# Minibinder design against a Chryseobacterium peptidase C39 family protein

The target is a peptidase C39 family protein from Chryseobacterium.

Target sequence: MLPTDYNKKRAYEIFKIFFQYHEPKKTIVEIDCENLDFITLHSILSSTFEIENEVGKINFDDLINCPLPAITFLHINGGRFVVIKEITGEYVTWNSPQYGEQKNSMNLFKKIYSGLILVPLVL

Starting minibinder: GLGKLTEEKKQAVIRIMIKHLPAMKAKILRLDKQGYFIGGDDSDGFDPLIPETEEDELLQDTVYIAQTYENVEELAKDIEDRVESWLKARQ

Predicted starting complex, target first:
Amino acid sequence: MLPTDYNKKRAYEIFKIFFQYHEPKKTIVEIDCENLDFITLHSILSSTFEIENEVGKINFDDLINCPLPAITFLHINGGRFVVIKEITGEYVTWNSPQYGEQKNSMNLFKKIYSGLILVPLVL
Amino acid sequence: GLGKLTEEKKQAVIRIMIKHLPAMKAKILRLDKQGYFIGGDDSDGFDPLIPETEEDELLQDTVYIAQTYENVEELAKDIEDRVESWLKARQ
């Protein structure tokens, strides 16, 4: 299997989760993705899905003010992109293709959060 | 990679992993004998855990997370919550 096939599958799965939370009736089209990184995810969301979005550095303490659901990168298993669903009370809920929906304490999430996030501006 | 845990953190990780993933007990005890949890810099060239399963990945991540905790009681609570959530999502 070509490396781009793995990246296409990963990008498709991330956007599937992202849209399940934002617009569950939306049909996810095939995605062309050579590199799985924030620049590529930003471009796909902007041009293919026509959704304004912003990639930026947001420290953990400011994360509760972000528009959610949003896409971030976690330092688990060598690094992976996930969708943050919500931050409630003392917990963060997130979802990834490999693990499904996960609920972690704020303290634990702070330790694996990269500080980089892709947020939708208008849906 | 090799963990760099104190004995207290190591015991918390081992207890919680075996409690919730008893099928990993033999592997975890082998890794403990091999110095996986308290070992030094992996630049010495030996890594006793090469992950083959999602459970192996969970163990690796748990050790990585544990390295950054100062308080063992907070570590134990937080990693147990994570392991329970991980199990729930798979069932």
């Amino acid at each position: 299997m070509l490396p781009t096939d793995y990246n296409k599958k990963r990008a498709y799965e991330i956007f599937k989760i992202f849209f399940q939370y934002h617009e569950p009736k939306k049909t996810i089209v095939e995605i062309d993705c050579e590199n799985l990184d924030f620049i590529t995810l930003h471009s796909i969301l902007s041009s293919t899905f026509e959704i304004e979005n912003e990639v930026g550095k947001i420290n953990f303490d400011d994360l509760i003010n972000c528009p959610l659901p949003a896409i971030t990168f976690l330092h688990i298993n060598g690094g992976r992109f996930v969708v943050i669903k919500e931050i409630t009370g003392e917990y963060v809920t997130w979802n990834s293709p490999q693990y499904g929906e996960q609920k972690n304490s704020m303290n634990l999430f702070k330790k694996i959060y990269s500080g980089l996030i892709l947020v939708p501006l208008v849906l | 990679g090799l963990g760099k845990l104190t004995e207290e953190k190591k015991q918390a990780v081992i207890r919680i992993m075996i409690k919730h993933l008893p099928a990993m007990k033999a592997k975890i005890l082998r890794l403990d004998k091999q110095g996986y949890f308290i070992g030094g810099d992996d630049s010495d060239g030996f890594d006793p855990l090469i992950p083959e399963t999602e459970e192996d990945e969970l163990l690796q991540d748990t050790v990585y997370i544990a390295q950054t905790y100062e308080n063992v009681e907070e570590l134990a609570k937080d990693i147990e919550d994570r392991v329970e959530s991980w199990l729930k999502a798979r069932q």

Every structure and binding outcome here comes from computation, not experiment.

## 1. Asp78Ile/Ser85Glu

Applied to the starting design, which serves as the first template, Asp78Ile/Ser85Glu is predicted to strongly disfavor binding. Both positions lie on binder helix 4. Asp78 hydrogen-bonds to target Ser105 and Asn107 and rests against Leu108, while Ser85 bonds to the backbone of target Lys103. Isoleucine cannot form side-chain hydrogen bonds, and glutamate may be too long to replace serine. The candidate has no reliable pose, and either change could be responsible.

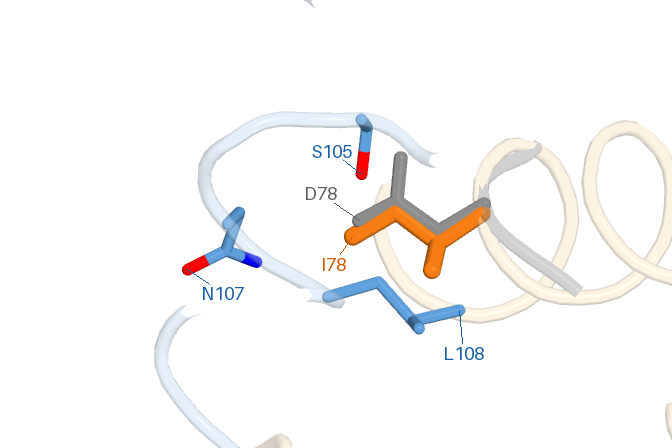
Asp78Ile overlaid on the template's pose near target Ser105, Asn107 and Leu108, with the old side chain gray, the new one orange and target residues blue. Throughout, dashed lines are the polar contacts of just the one model drawn; the text goes by what most predictions agree on, which may be fewer bonds.

## 2. Asp61Tyr

Asp61Tyr is evaluated next, and the predicted verdict is a large loss. On binder helix 3, Asp61 lies against target loop residues Ile76 and Asn77 and hydrogen-bonds to the Asn77 backbone. Tyrosine alone leaves the model unable to place the binder confidently, suggesting that a bulky ring cannot stand in for this compact carboxylate.

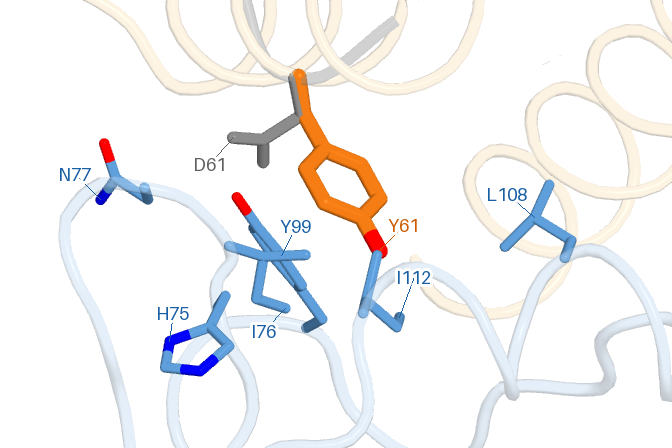
Asp61Tyr overlaid on the template's pose, among target His75, Ile76, Asn77, Tyr99, Leu108 and Ile112.

## 3. Thr68Asn/Asp78Glu

The Thr68Asn/Asp78Glu candidate looks, in the predictions, like a much worse binder than the template. Binder Thr68, on helix 3, bonds to target Lys111 through its own backbone, which asparagine could in principle also do. Glutamate keeps the charge at binder position 78 but may overreach target Ser105 and Asn107. No dependable pose emerges to test either idea.

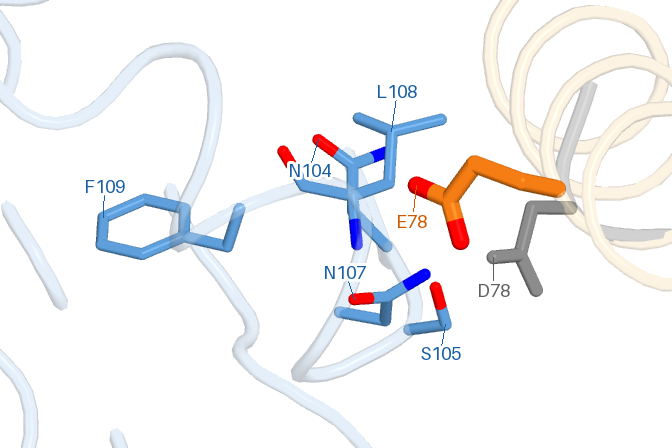
Asp78Glu superimposed on the template's pose, beside target Asn104, Ser105, Asn107, Leu108 and Phe109.

## 4. Tyr69Asp/Ile79Leu

Applied to the template, Tyr69Asp/Ile79Leu is expected to weaken binding greatly, and its placement is uncertain. Binder Tyr69, in the loop after helix 3, lies against target Lys111. Aspartate offers a complementary charge but gives up the broad ring surface that can support a lysine. Binder Ile79 only grazes target Leu108, though replacing it could disturb the binder's own packing.

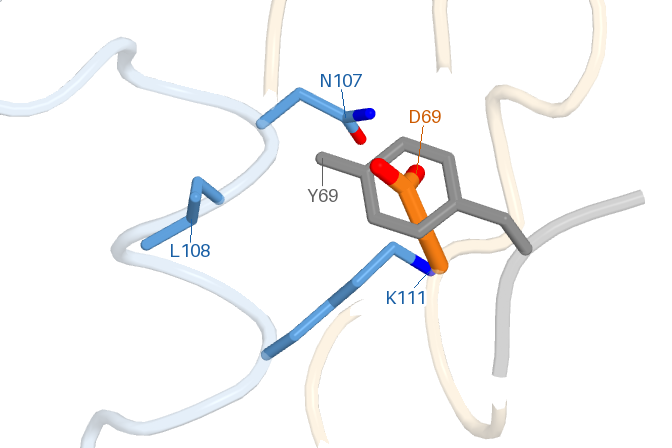
Tyr69Asp laid onto the template's pose, near target Asn107, Leu108 and Lys111.

## 5. Glu57Pro

For Glu57Pro, the computed verdict is a large loss. Binder Glu57, on helix 3, touches and hydrogen-bonds to target Asn77. Proline removes the carboxylate and constrains the helical backbone, and either effect might explain why no convincing complex is found.

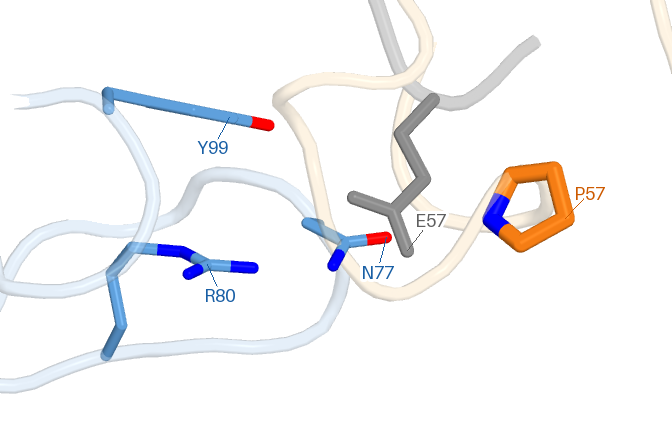
Glu57Pro overlaid on the template's pose, with target Asn77, Arg80 and Tyr99.

## 6. Glu57Lys/Asp61Glu/Ala89Ser

The Glu57Lys/Asp61Glu/Ala89Ser candidate is modelled as a far worse binder than the template, with no trustworthy pose. It reverses one charge and lengthens the other acidic side chain facing target Asn77, which may spoil the fit to that loop. Binder Ala89, on helix 4, only skims the target from Tyr99 to Gln102. The effects cannot be separated.

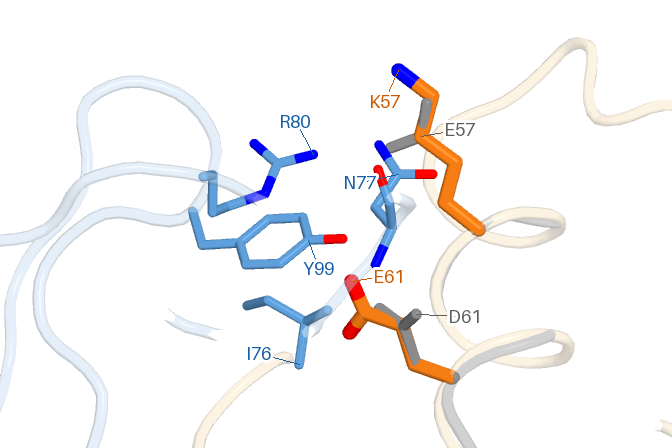
Asp61Glu and Glu57Lys superimposed on the template's pose, near target Ile76, Asn77, Arg80 and Tyr99.

## 7. Asp81Glu

Applied to the template, Asp81Glu is predicted to favor binding. On binder helix 4, Asp81 makes only glancing contact with target strand residues Tyr91 and Lys103. Glu81 both rests against Tyr91 and hydrogen-bonds to it. The extra methylene probably brings the carboxylate within reach of the tyrosine hydroxyl. This candidate becomes the template.

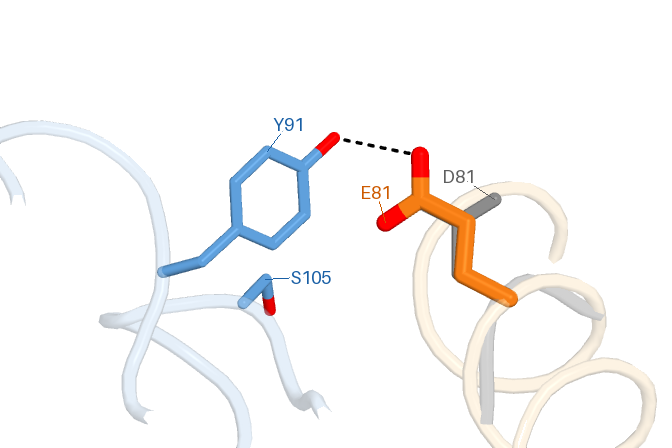
Asp81Glu with target Tyr91 and Ser105.

## 8. Asp61Ile/Thr68Tyr/Ala89Ser

The predicted verdict on Asp61Ile/Thr68Tyr/Ala89Ser is a large loss. Isoleucine at binder position 61 might suit neighboring target Ile76, but it cannot keep the side-chain bond to the Asn77 backbone. Binder Tyr68 adds bulk near target Lys111, and Ser89 adds a hydroxyl at the interface's edge. Without a reliable pose, the cause stays open, and the template is kept.

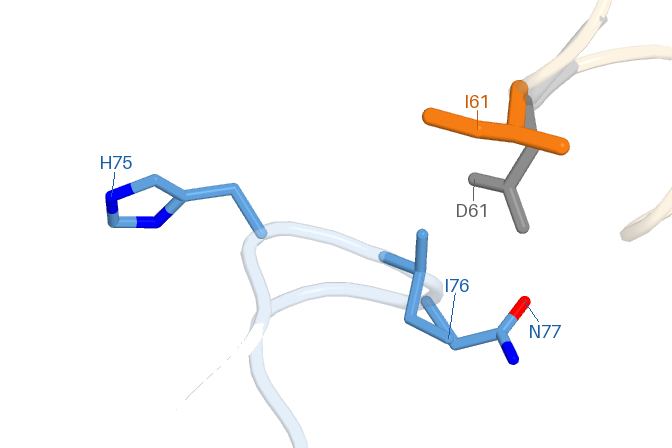
Asp61Ile laid onto the template's pose, beside target His75, Ile76 and Asn77.

## 9. Pro51Ala/Arg82Phe

The Pro51Ala/Arg82Phe candidate looks like a better binder than the template in the predictions. Binder position 51, in a loop, has no lasting target contact before or after. On helix 4, Phe82 leans on target Leu108 as Arg82 did, and a nonpolar ring plausibly suits leucine better than a charged side chain does. Elsewhere, binder Asp61 gains a salt bridge with target Arg80, and binder Ser85 a hydrogen bond to target Gln102. Neither change is tested alone, and both pass into the new template.

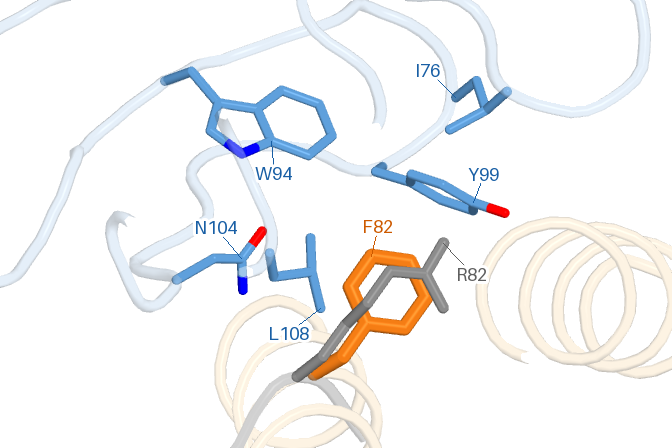
Arg82Phe among target Ile76, Trp94, Tyr99, Asn104 and Leu108.

## 10. Gln60Leu/Ile65Tyr/Ser85Trp

Applied to the template, Gln60Leu/Ile65Tyr/Ser85Trp is predicted to strongly disfavor binding. On binder helix 3, Gln60 merely brushes target Asn77, whereas Ile65 nestles against target Ile76 and Leu108. Tyrosine may crowd that nonpolar patch, and tryptophan removes the binder Ser85 hydroxyl that bonds to target Gln102 and the Lys103 backbone. The model settles on no clear pose.

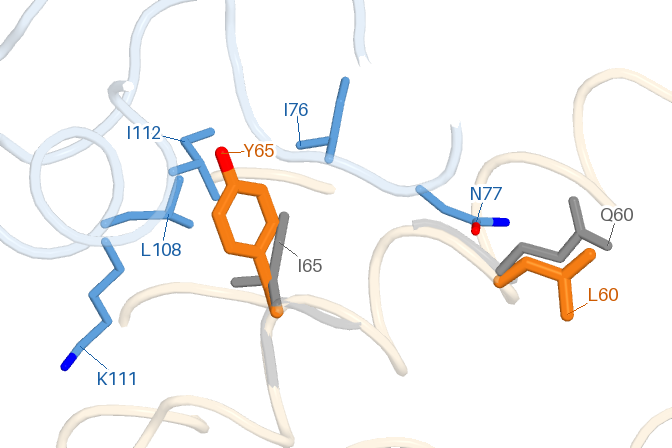
Ile65Tyr and Gln60Leu overlaid on the template's pose, with target Ile76, Asn77, Leu108, Lys111 and Ile112.

## 11. Asp61Trp/Arg90Tyr

For Asp61Trp/Arg90Tyr, the computed verdict is a large loss. Binder Trp61 contacts target Ile76, Asn77 and Ile112 but gives up aspartate's bonds to Arg80, Tyr99 and the Asn77 backbone. On helix 4, binder Arg90 bonds to the backbone of target Gln98, whereas Tyr90 only grazes target Gly100.

The binder also shifts. Its Tyr36 and Phe37 meet target Pro97 and Tyr99, and its Gly39 backbone bonds to target Arg10. Meanwhile binder Ile65 leaves target Leu108, and binder Glu81 and Ser85 lose their bonds to target Tyr91 and the Lys103 backbone. The new contacts apparently do not make up for the old.

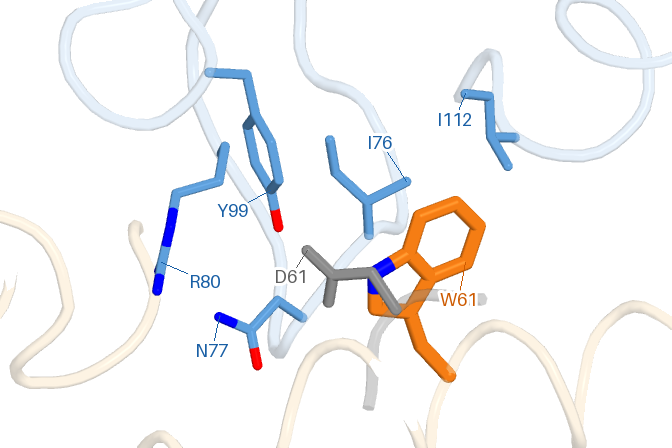
Asp61Trp with target Ile76, Asn77, Arg80, Tyr99 and Ile112.

## 12. Glu57Trp/Asp61Leu/Phe82Leu

The Glu57Trp/Asp61Leu/Phe82Leu candidate is expected to bind far worse than the template and cannot be placed with confidence. Binder Glu57 now only skirts target Arg80 and Tyr99, but Asp61 bonds to both, and replacing the two acids leaves that polar patch facing hydrophobic side chains. Binder Leu82 also offers target Leu108 less surface than phenylalanine. Any of these could contribute.

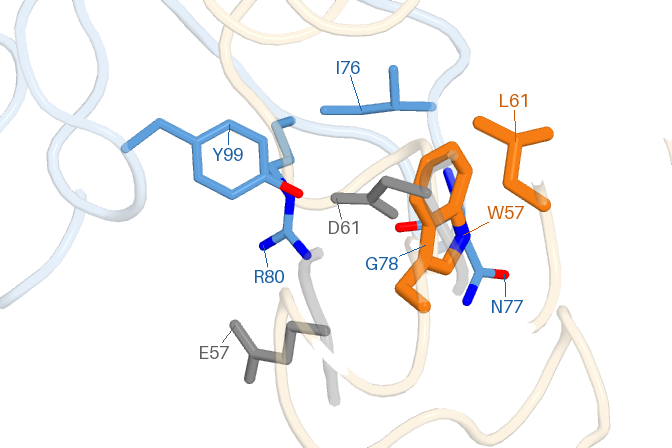
Asp61Leu and Glu57Trp superimposed on the template's pose, near target Ile76, Asn77, Gly78, Arg80 and Tyr99.

## 13. Ser85Ala

Applied to the template, Ser85Ala is predicted to weaken binding greatly. Binder Ala85 only brushes target Gln102, Lys103 and Asn104, and serine's hydrogen bonds to Gln102 and the Lys103 backbone disappear. Since the sole difference is a hydroxyl, this is good evidence that the model depends on those bonds.

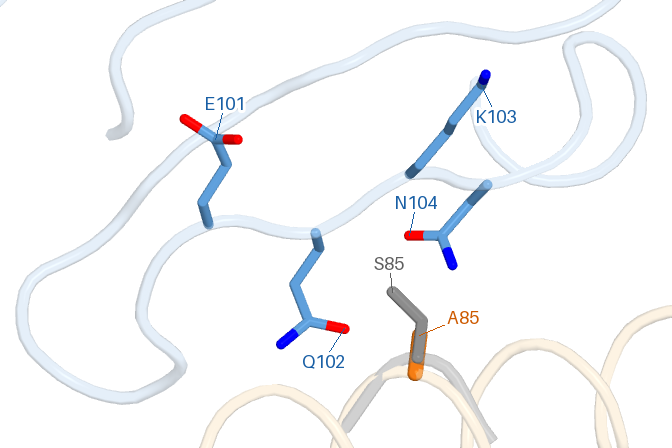
Ser85Ala beside target Glu101, Gln102, Lys103 and Asn104.

## 14. Asp61Tyr/Asp78Val/Trp86His

The predicted verdict on Asp61Tyr/Asp78Val/Trp86His is a large loss, with no dependable pose. Asp61Tyr was already damaging alone on the starting design. In addition, binder Val78 cannot keep the side-chain bonds to target Ser105 and Asn107. Binder Trp86, on helix 4, rests on target Tyr99 and bonds through its backbone to Gln102, and histidine offers a smaller ring there. The cost of these last two changes is unknown.

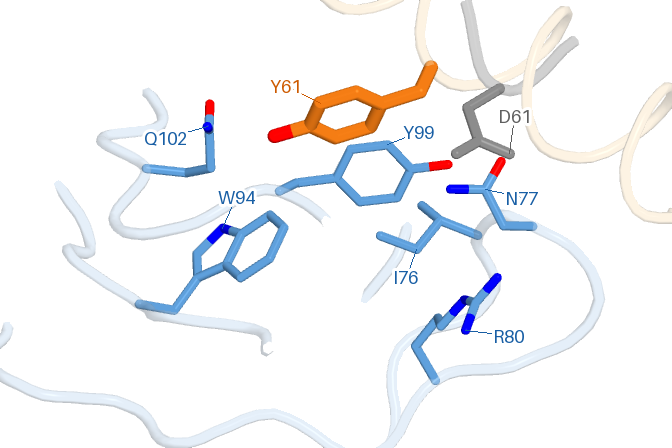
Asp61Tyr among target Ile76, Asn77, Arg80, Trp94, Tyr99 and Gln102.

## 15. Gln60Leu/Tyr69Met

The Gln60Leu/Tyr69Met candidate looks, by computation, like a much worse binder than the template. Binder position 60 stays in marginal contact with target Asn77. Binder Met69 lies against target Leu108, whereas Tyr69 lay against Lys111, and the backbone bond from binder Thr68 to Lys111 is lost too. A loosened hold on that lysine is a plausible cause, though the changes are not isolated.

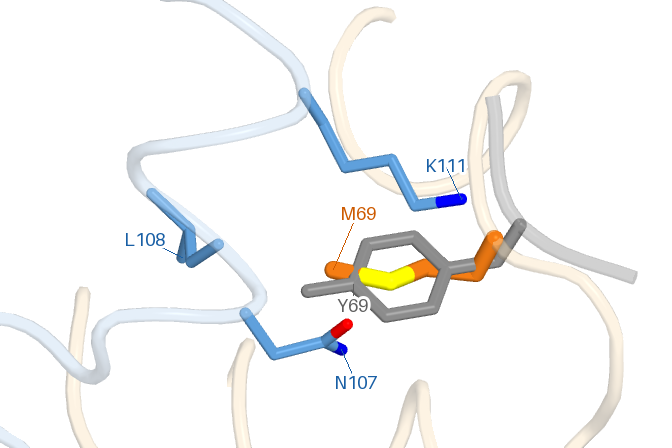
Tyr69Met with target Asn107, Leu108 and Lys111.

## 16. Arg30Glu/Thr68Gln/Val72Ile

Applied to the template, Arg30Glu/Thr68Gln/Val72Ile is predicted to favor binding. Binder positions 30 and 72, on helices 2 and 4, make no persistent target contact before or after. Binder Gln68 keeps threonine's packing and backbone bond with target Lys111 and adds a hydrogen bond to the lysine's own backbone, perhaps because its amide reaches farther than asparagine's without the bulk of tyrosine.

Binder Tyr64 also gains contact with target Ile112, while binder Asp61 gains a hydrogen bond to target Asn77 and loses its salt bridge with Arg80. No single change can be credited, and all three are kept.

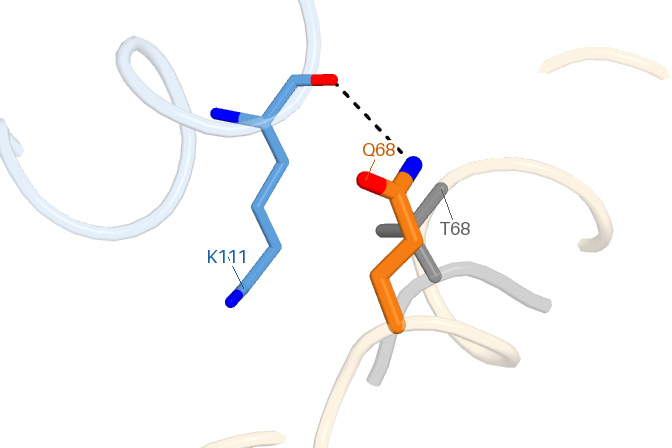
Thr68Gln beside target Lys111.

## The resulting design

Candidate 16 is the best overall, carrying Arg30Glu/Pro51Ala/Thr68Gln/Val72Ile/Asp81Glu/Arg82Phe. It is predicted to bind far better than the starting design, and its interface is modelled with confidence.

Final sequence: GLGKLTEEKKQAVIRIMIKHLPAMKAKILELDKQGYFIGGDDSDGFDPLIAETEEDELLQDTVYIAQQYENIEELAKDIEEFVESWLKARQ

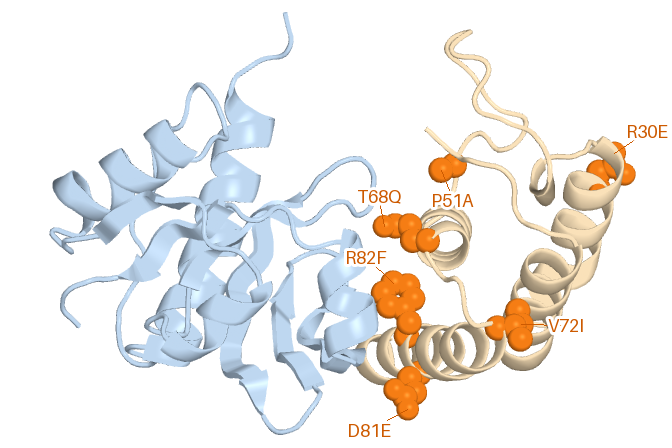
The whole final complex, with the target pale blue, the binder pale orange and side chains that differ from the start as orange spheres.

## What the target wants from a binder

The predictions favor precisely sized polar side chains around a nonpolar patch, presented by binder helices 3 and 4. On helix 3, they favor Asp61 against the target's Ile76–Asn77 loop and Tyr99, with Glu57 alongside. On helix 4, they favor Ser85 for target Gln102 and the Lys103 backbone, and the longer Glu81 for target Tyr91. Single changes support these choices. Binder Asp78, facing target Ser105 and Asn107, also looks worth keeping, although it is only replaced in combinations.

The modelled nonpolar contacts come from binder Tyr64, Ile65 and Phe82 around target Leu108 and Ile112, and from binder Trp86 on target Tyr99. Binder Gln68 and Tyr69 hold target Lys111, and binder Arg90 bonds to the target Gln98 backbone.

The predictions disfavor trading the binder's polar anchors for hydrophobic or bulky residues, placing proline at position 57, or removing the Tyr69 ring, though the last rests on combined changes. Even Asp-to-Glu swaps need care: one helps at binder position 81, where the original contact is slight, while candidates carrying one at the already bonded positions 61 or 78 are predicted to bind far worse.